Side-chain choices in a minibinder against GlcT

A helix-borne tyrosine, able to offer both an aromatic face and a hydrogen bond, marks this site on the PRD domain of Staphylococcus aureus GlcT. The binder is a 94-residue minibinder that meets it mainly through its third and fourth helices. All structures, and all judgments of whether binding rises, falls or holds, are computed rather than measured.

Target sequence: HEMTLINNVIKKGIDIIESDLVTTVDKESLQYQRFIRHVQFLIRRLRRKEYIHAQDDFVSMIKNHYPICYNTAYKILTMIQKQFDVNISESEIIYLTLHIHHFEERINQS

Starting binder, the first working design: GEKEIALKLIKVAGNEKMEAKLSKRLKKKGAKKGISDERVEEFVWKLVEVAGAYNGSKSPKKREIIEKNVIFLAKDPDFKDFVVEEMEKVLKES

In silico complex, binder last:
Amino acid sequence: HEMTLINNVIKKGIDIIESDLVTTVDKESLQYQRFIRHVQFLIRRLRRKEYIHAQDDFVSMIKNHYPICYNTAYKILTMIQKQFDVNISESEIIYLTLHIHHFEERINQS
Amino acid sequence: GEKEIALKLIKVAGNEKMEAKLSKRLKKKGAKKGISDERVEEFVWKLVEVAGAYNGSKSPKKREIIEKNVIFLAKDPDFKDFVVEEMEKVLKES
Repeated sequence: HEMTLINNVIKKGIDIIESDLVTTVDKESLQYQRFIRHVQFLIRRLRRKEYIHAQDDFVSMIKNHYPICYNTAYKILTMIQKQFDVNISESEIIYLTLHIHHFEERINQS
Repeated sequence: GEKEIALKLIKVAGNEKMEAKLSKRLKKKGAKKGISDERVEEFVWKLVEVAGAYNGSKSPKKREIIEKNVIFLAKDPDFKDFVVEEMEKVLKES
């Protein structure tokens, strides 16, 4: 049950990333594997009602510095919030923002 | 001080070999304390993401904010009692 729902969310999340960043995600890449792992951790953590935190200055800085990746992360996490009926904090959005940025950055630096 | 600890954590988390060694060490120590491998992996992943932000910025102001967030992460109740020691062991081996 849970793995099927998580797999569906991952597929939709990748579609959002590919659309927003105008790219094709390599499903054999380390970045894809890390995205899968991140989503799995997030969903399981939120169902246990465990929440991550980040300092306000850090949250503001990441939001302002990576606005495109932030918007992509916001879309993905809004989808997850609806699918699993969970609350998503801005700290969750920020850490996913960084992951999407590192995903994009690794492609450009390679 | 805390800045030195933050910079060391950023160095370890920003290097793939050192990060893998840290993760392995934290899993071993964490298991003795009842901390799951999944929680260790998530903790290390947060450090890796923050280290990437640090290394991607040349702004002293942004770097200071990132350093403070690294220390915030290092004070996690599950890891605060051993993360610095295990990090130091990874640096010593490198």

Mutations always belong to the binder.

Trial 1. Q: Does Asn69→Met improve or worsen predicted binding? A: It improves it, and Met69 enters the working design. On helix 4, asparagine hydrogen-bonds to the target's Tyr95 and Gln55 backbone. Methionine gives up those bonds, stays against target Phe58 and reaches Ile94 and Leu98 as the binder shifts. The added nonpolar packing probably outweighs the lost bonds.

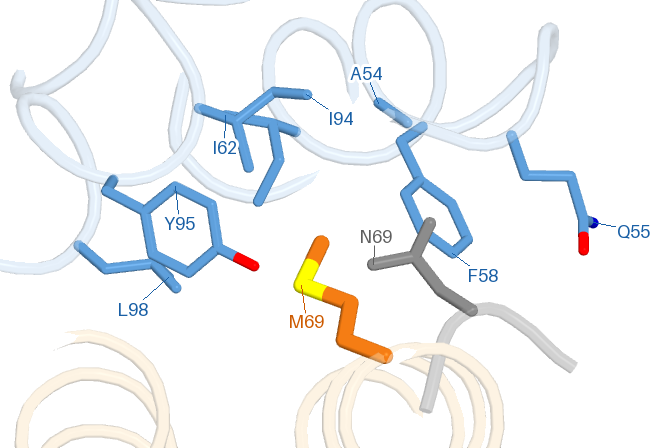
Asn69→Met, old side chain gray and new orange, with target Gln55, Phe58, Ile94, Tyr95 and Leu98 in blue. Each close-up shows one of several predicted models, with close polar atoms joined by dashes; some don't hold up in repeat predictions, and the text doesn't count them.

Trial 2. Q: Would Glu38→Tyr, Ile65→Ala and Met69→Val strengthen the binder's grip? A: No, the predicted grip is far weaker, and the working design stands. The variant cannot be placed reliably, so its contacts are unknown. Tyrosine lacks the charge that pairs Glu38, on helix 3, with target Arg44 and Arg48, and the shorter helix 4 side chains may leave gaps near target Met61 and Phe58.

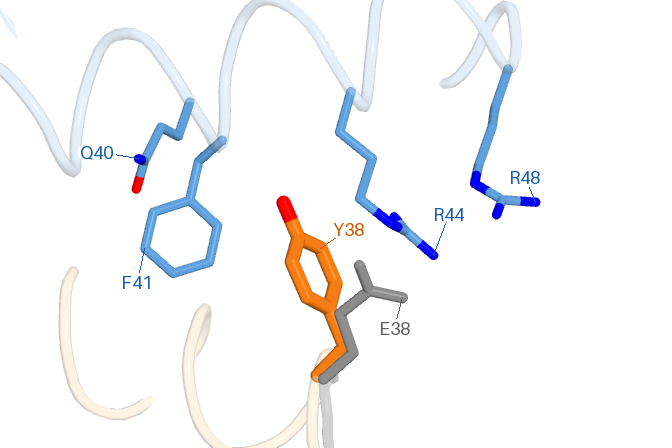
Glu38→Tyr with target Phe41, Arg44 and Arg48.

Trial 3. Q: Is the version with Lys46→Gln, Glu49→Met and Val50→Ala a better binder than the working design? A: No, it is predicted to be much poorer and is dropped. Along helix 3, Gln46 still rests on target Tyr95, but Ala50 no longer reaches it. Met49 lies against target Leu98, His99 and His102 without glutamate's hydrogen bond to His99. The binder also shifts and loses salt bridges to target Arg37 and Arg48, so no single cause stands out.

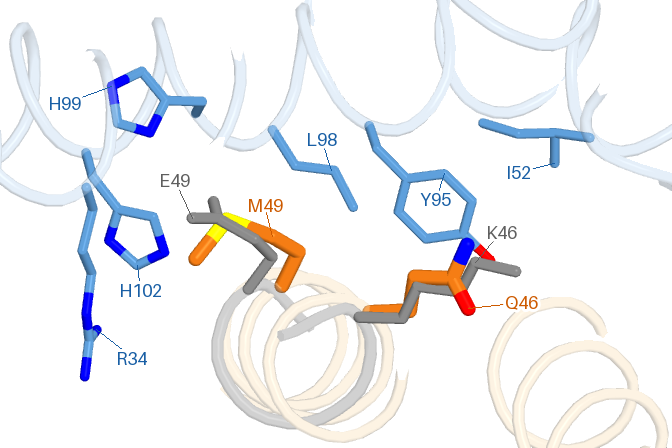
Glu49→Met and Lys46→Gln with target Tyr95, Leu98, His99 and His102.

Trial 4. Q: Does the variant with Ser57→Ile and Met69→Asn outperform the working design? A: Yes, it is predicted to, and both mutations are kept. Ser57, in a loop, has no lasting partner, whereas isoleucine settles against target Met61, His65 and Tyr66. The binder repositions, and Asn69 recovers its original hydrogen bonds. Since methionine beats asparagine in trial 1, the new loop packing is the likelier source of the gain, though it is not tested alone.

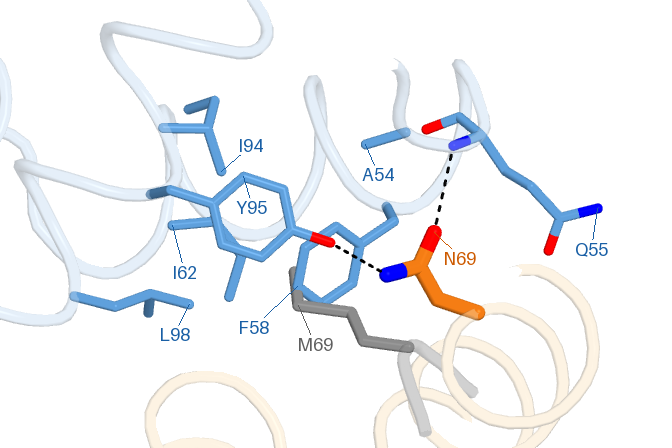
Met69→Asn with target Gln55, Phe58 and Tyr95.

Trial 5. Q: What do Glu49→His, Lys62→Asn and Phe72→Ser do to affinity? A: They sharply reduce predicted affinity, and none is kept. His49 still hydrogen-bonds to target His99, but not to His102. On helix 4, Asn62 loses lysine's bond to target His65, and Ser72 only grazes Gln55 where phenylalanine covers the target's His53, Ala54 and Gln55. These losses may add up.

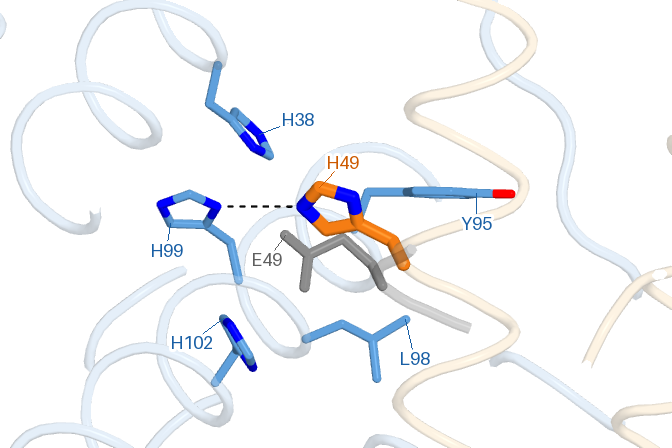
Glu49→His with target Tyr95, Leu98, His99 and His102.

Trial 6. Q: Do Lys46→Ile and Val50→Leu improve or worsen binding? A: Neither; the prediction looks neutral, so the working design stays. Ile46 meets target Ile52 and Tyr95 just as lysine does, suggesting that lysine serves here through its carbon chain more than its charge. Leu50 holds on to target Phe58 but leaves Tyr95.

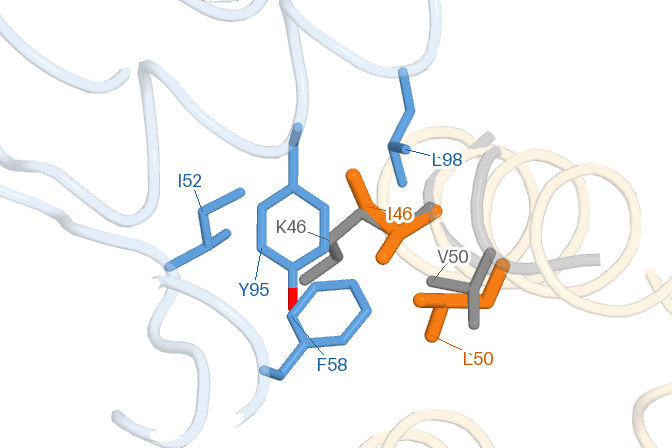
Val50→Leu and Lys46→Ile with target Ile52, Phe58 and Tyr95.

Trial 7. Q: Would Glu19→Trp and Lys46→Phe tighten the hold on the target? A: No, computed binding stays roughly level, and neither is adopted. On helix 2, Trp19 gives up a salt bridge to target Arg34 and finds no stable replacement. Phe46 keeps the contacts with target Ile52 and Tyr95 and adds Arg45. The loss and gain may cancel, or both may be minor.

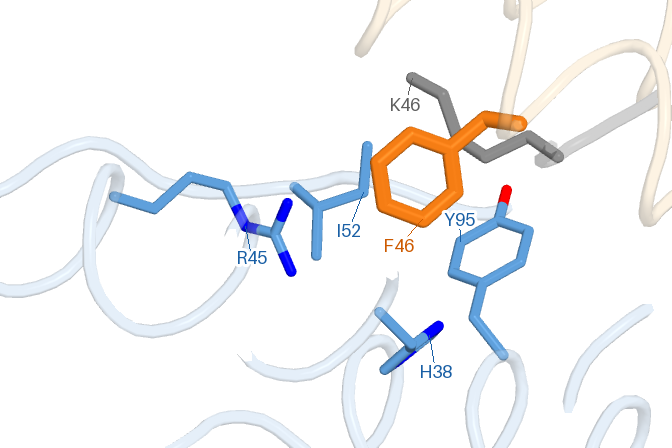
Lys46→Phe with target Arg45, Ile52 and Tyr95.

Trial 8. Q: Do Trp45→Asp, Val48→Ala and Ile57→Phe make a better binder? A: No, it is predicted to be on par with the working design, which remains. On helix 3, Asp45 trades tryptophan's packing against target His38 and Tyr95 for a salt bridge to Arg37, and Ala48 loses only glancing contacts. Phe57 covers the same patch as isoleucine plus target Ile62, which might offset any cost of removing the tryptophan.

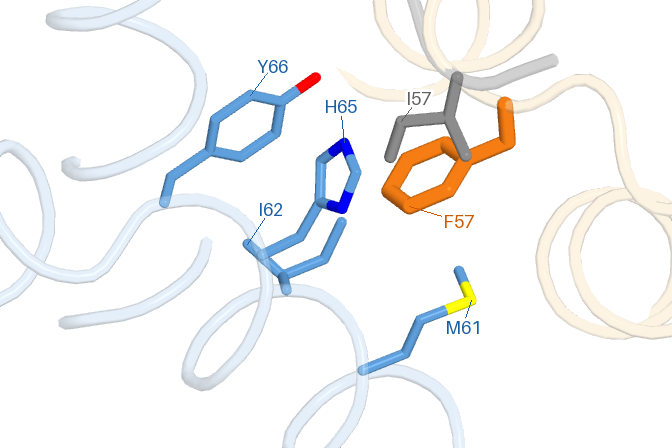
Ile57→Phe with target Met61, Ile62, His65 and Tyr66.

Trial 9. Q: Does the variant with Glu41→Leu and Lys46→Leu outperform the working design? A: No, their modelled binding is alike, and nothing is carried forward. Leu41, on helix 3, cannot form glutamate's salt bridge to target Arg37 and only brushes Phe41, while Leu46 preserves the packing against target Ile52 and Tyr95. That salt bridge seems dispensable in this setting.

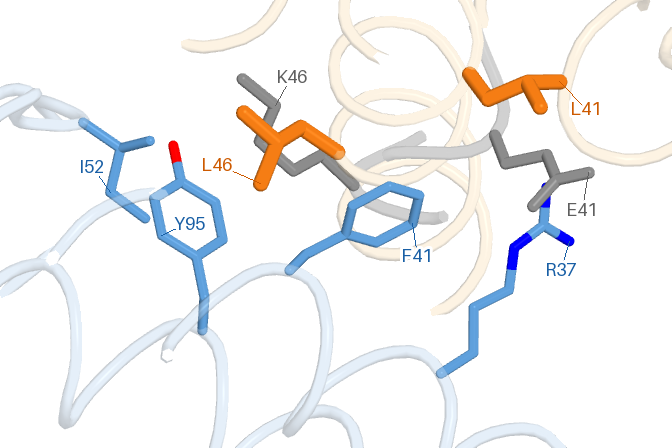
Lys46→Leu and Glu41→Leu with target Arg37, Phe41, Ile52 and Tyr95.

Trial 10. Q: How do Glu16→Asp, Glu42→Thr and Val50→Ile affect affinity? A: They raise predicted affinity, and all three join the working design. Their own contacts do not explain why. Asp16, on helix 2, leaves target Leu30; Thr42, on helix 3, loses the salt bridge to target Arg45; and Ile50 keeps target Tyr95 but not Phe58. The benefit may be indirect, since binder Glu38 now pairs with target Arg48, and binder Arg39 with target Glu50.

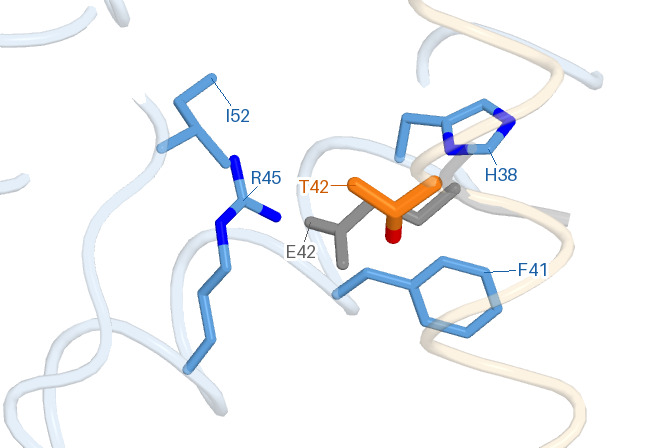
Glu42→Thr with target His38, Phe41, Arg45 and Ile52.

Trial 11. Q: Does Phe72→Ile improve or worsen binding? A: It worsens predicted binding, so Phe72 stays. The ring spans the target loop at His53, Ala54 and Gln55, while isoleucine reaches only Gln55. Nearby, binder Asn69 loses its hydrogen bonds to that glutamine. Being hydrophobic is apparently not enough here: a broad, flat side chain seems to fit the loop better.

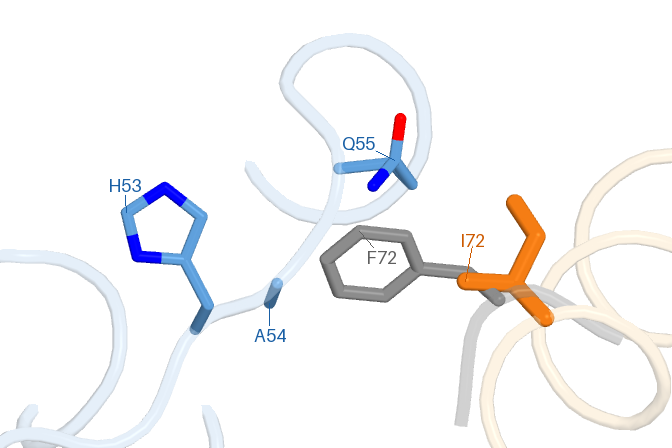
Phe72→Ile with target His53, Ala54 and Gln55.

Trial 12. Q: Would Trp45→Pro, Ile57→Gln and Ile66→Met strengthen the grip? A: No, they greatly weaken the modelled grip and are discarded. Pro45 loses contact with target His38 and Tyr95 and, lacking a backbone NH, may distort helix 3. Polar Gln57 merely skims target His65, where isoleucine rests on both His65 and Tyr66. Met66, on helix 4, retains target Met61 but loses Phe58. Their shares of the damage cannot be separated.

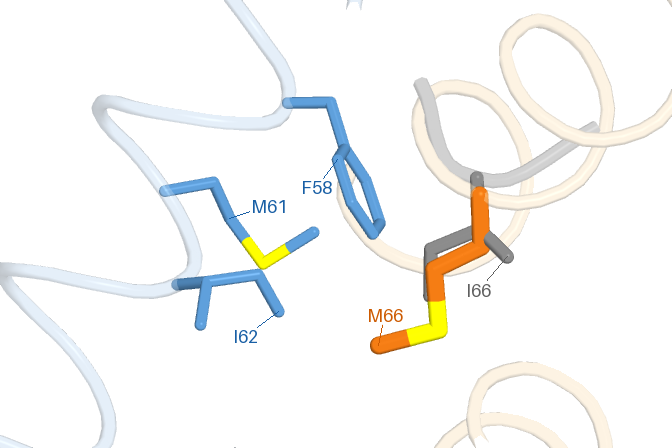
Ile66→Met with target Phe58, Met61 and Ile62.

Trial 13. Q: Is the version with Trp45→Tyr, Lys46→Arg and Glu49→Gly the better binder? A: No, the two are expected to bind about equally, and the working design is unchanged. Tyr45 keeps target His38 and exchanges Tyr95 for Arg34 and His99, while Arg46 packs as lysine does. Gly49 loses glutamate's packing against target Leu98 and His99 but hydrogen-bonds to His99 through its backbone, which may make the side chain unnecessary.

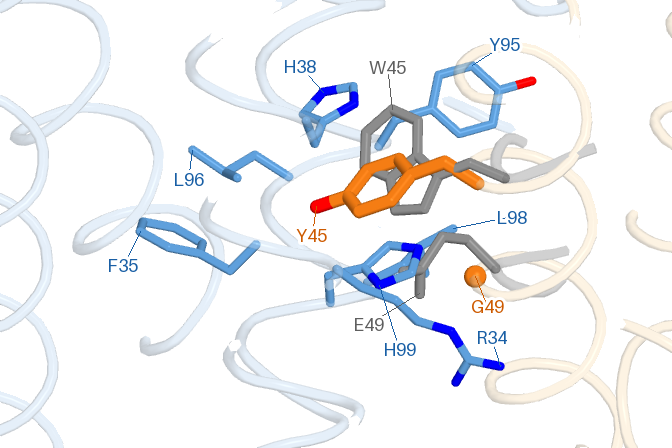
Trp45→Tyr and Glu49→Gly with target Arg34, His38, Tyr95 and His99.

Trial 14. Q: Does the variant with Glu49→Gly and Gly56→Asp outperform the working design? A: Yes, it is predicted to bind better, and both mutations are kept. Gly49 again offers its backbone to target His99, and binder Trp45 gains contact with target Leu96, perhaps because glycine allows a closer approach. At the end of helix 3, Asp56 hydrogen-bonds to target Tyr66, which Gly56 hardly reaches. Either mutation, or both, could supply the gain.

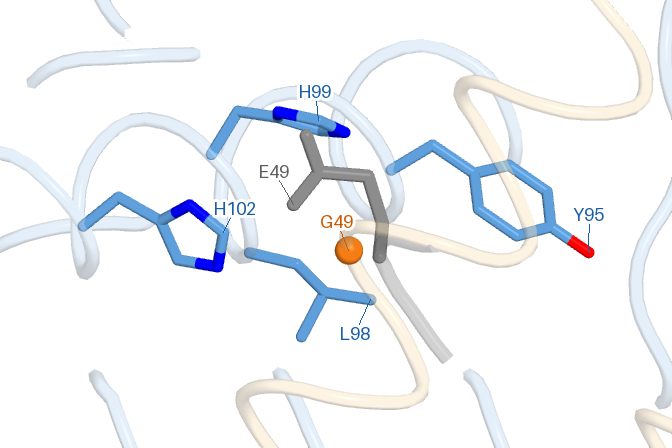
Glu49→Gly with target Tyr95, Leu98, His99 and His102.

The best design overall comes from trial 14 and is predicted to bind far better than the start, with a confidently modelled interface. It carries Glu16→Asp, Glu42→Thr, Glu49→Gly, Val50→Ile, Gly56→Asp and Ser57→Ile, with position 69 back at asparagine.

Final sequence: GEKEIALKLIKVAGNDKMEAKLSKRLKKKGAKKGISDERVETFVWKLVGIAGAYNDIKSPKKREIIEKNVIFLAKDPDFKDFVVEEMEKVLKES

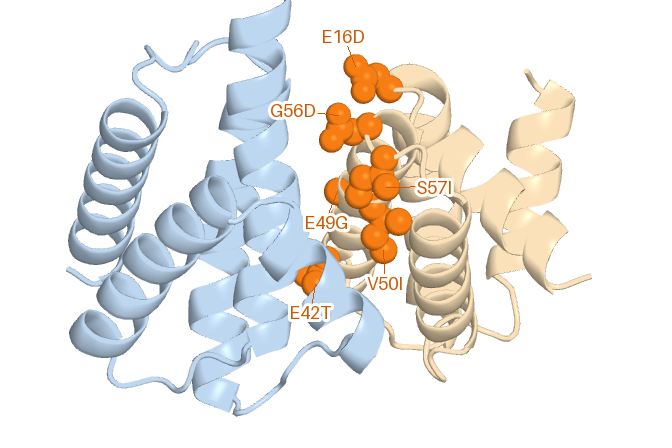
The final complex, with the target pale blue, the binder pale orange and side chains that differ from the start as orange spheres.

The predictions favor a binder that covers the target's Phe58, Met61 and Tyr95 with nonpolar side chains, here Ile50, Ile65 and Ile66, and lays Phe72 across the target loop from His53 to Gln55. They also favor a sizeable hydrophobic residue at binder position 57, against target His65 and Tyr66. Position 69 can work through methionine's packing or asparagine's hydrogen bonds. In the best combination, binder Trp45 and the Gly49 backbone engage target His99, Asp56 bonds to target Tyr66, and acidic residues at 16, 19, 38 and 41 face the target's arginines. Position 46 tolerates varied side chains with enough carbon to meet target Ile52 and Tyr95.

The clearest thing to avoid is giving up the ring at binder position 72. Proline at 45, methionine or histidine at 49, glutamine at 57, tyrosine at 38 and small side chains at 50, 65 or 69 also deserve caution, although their large predicted losses all come in the company of other mutations.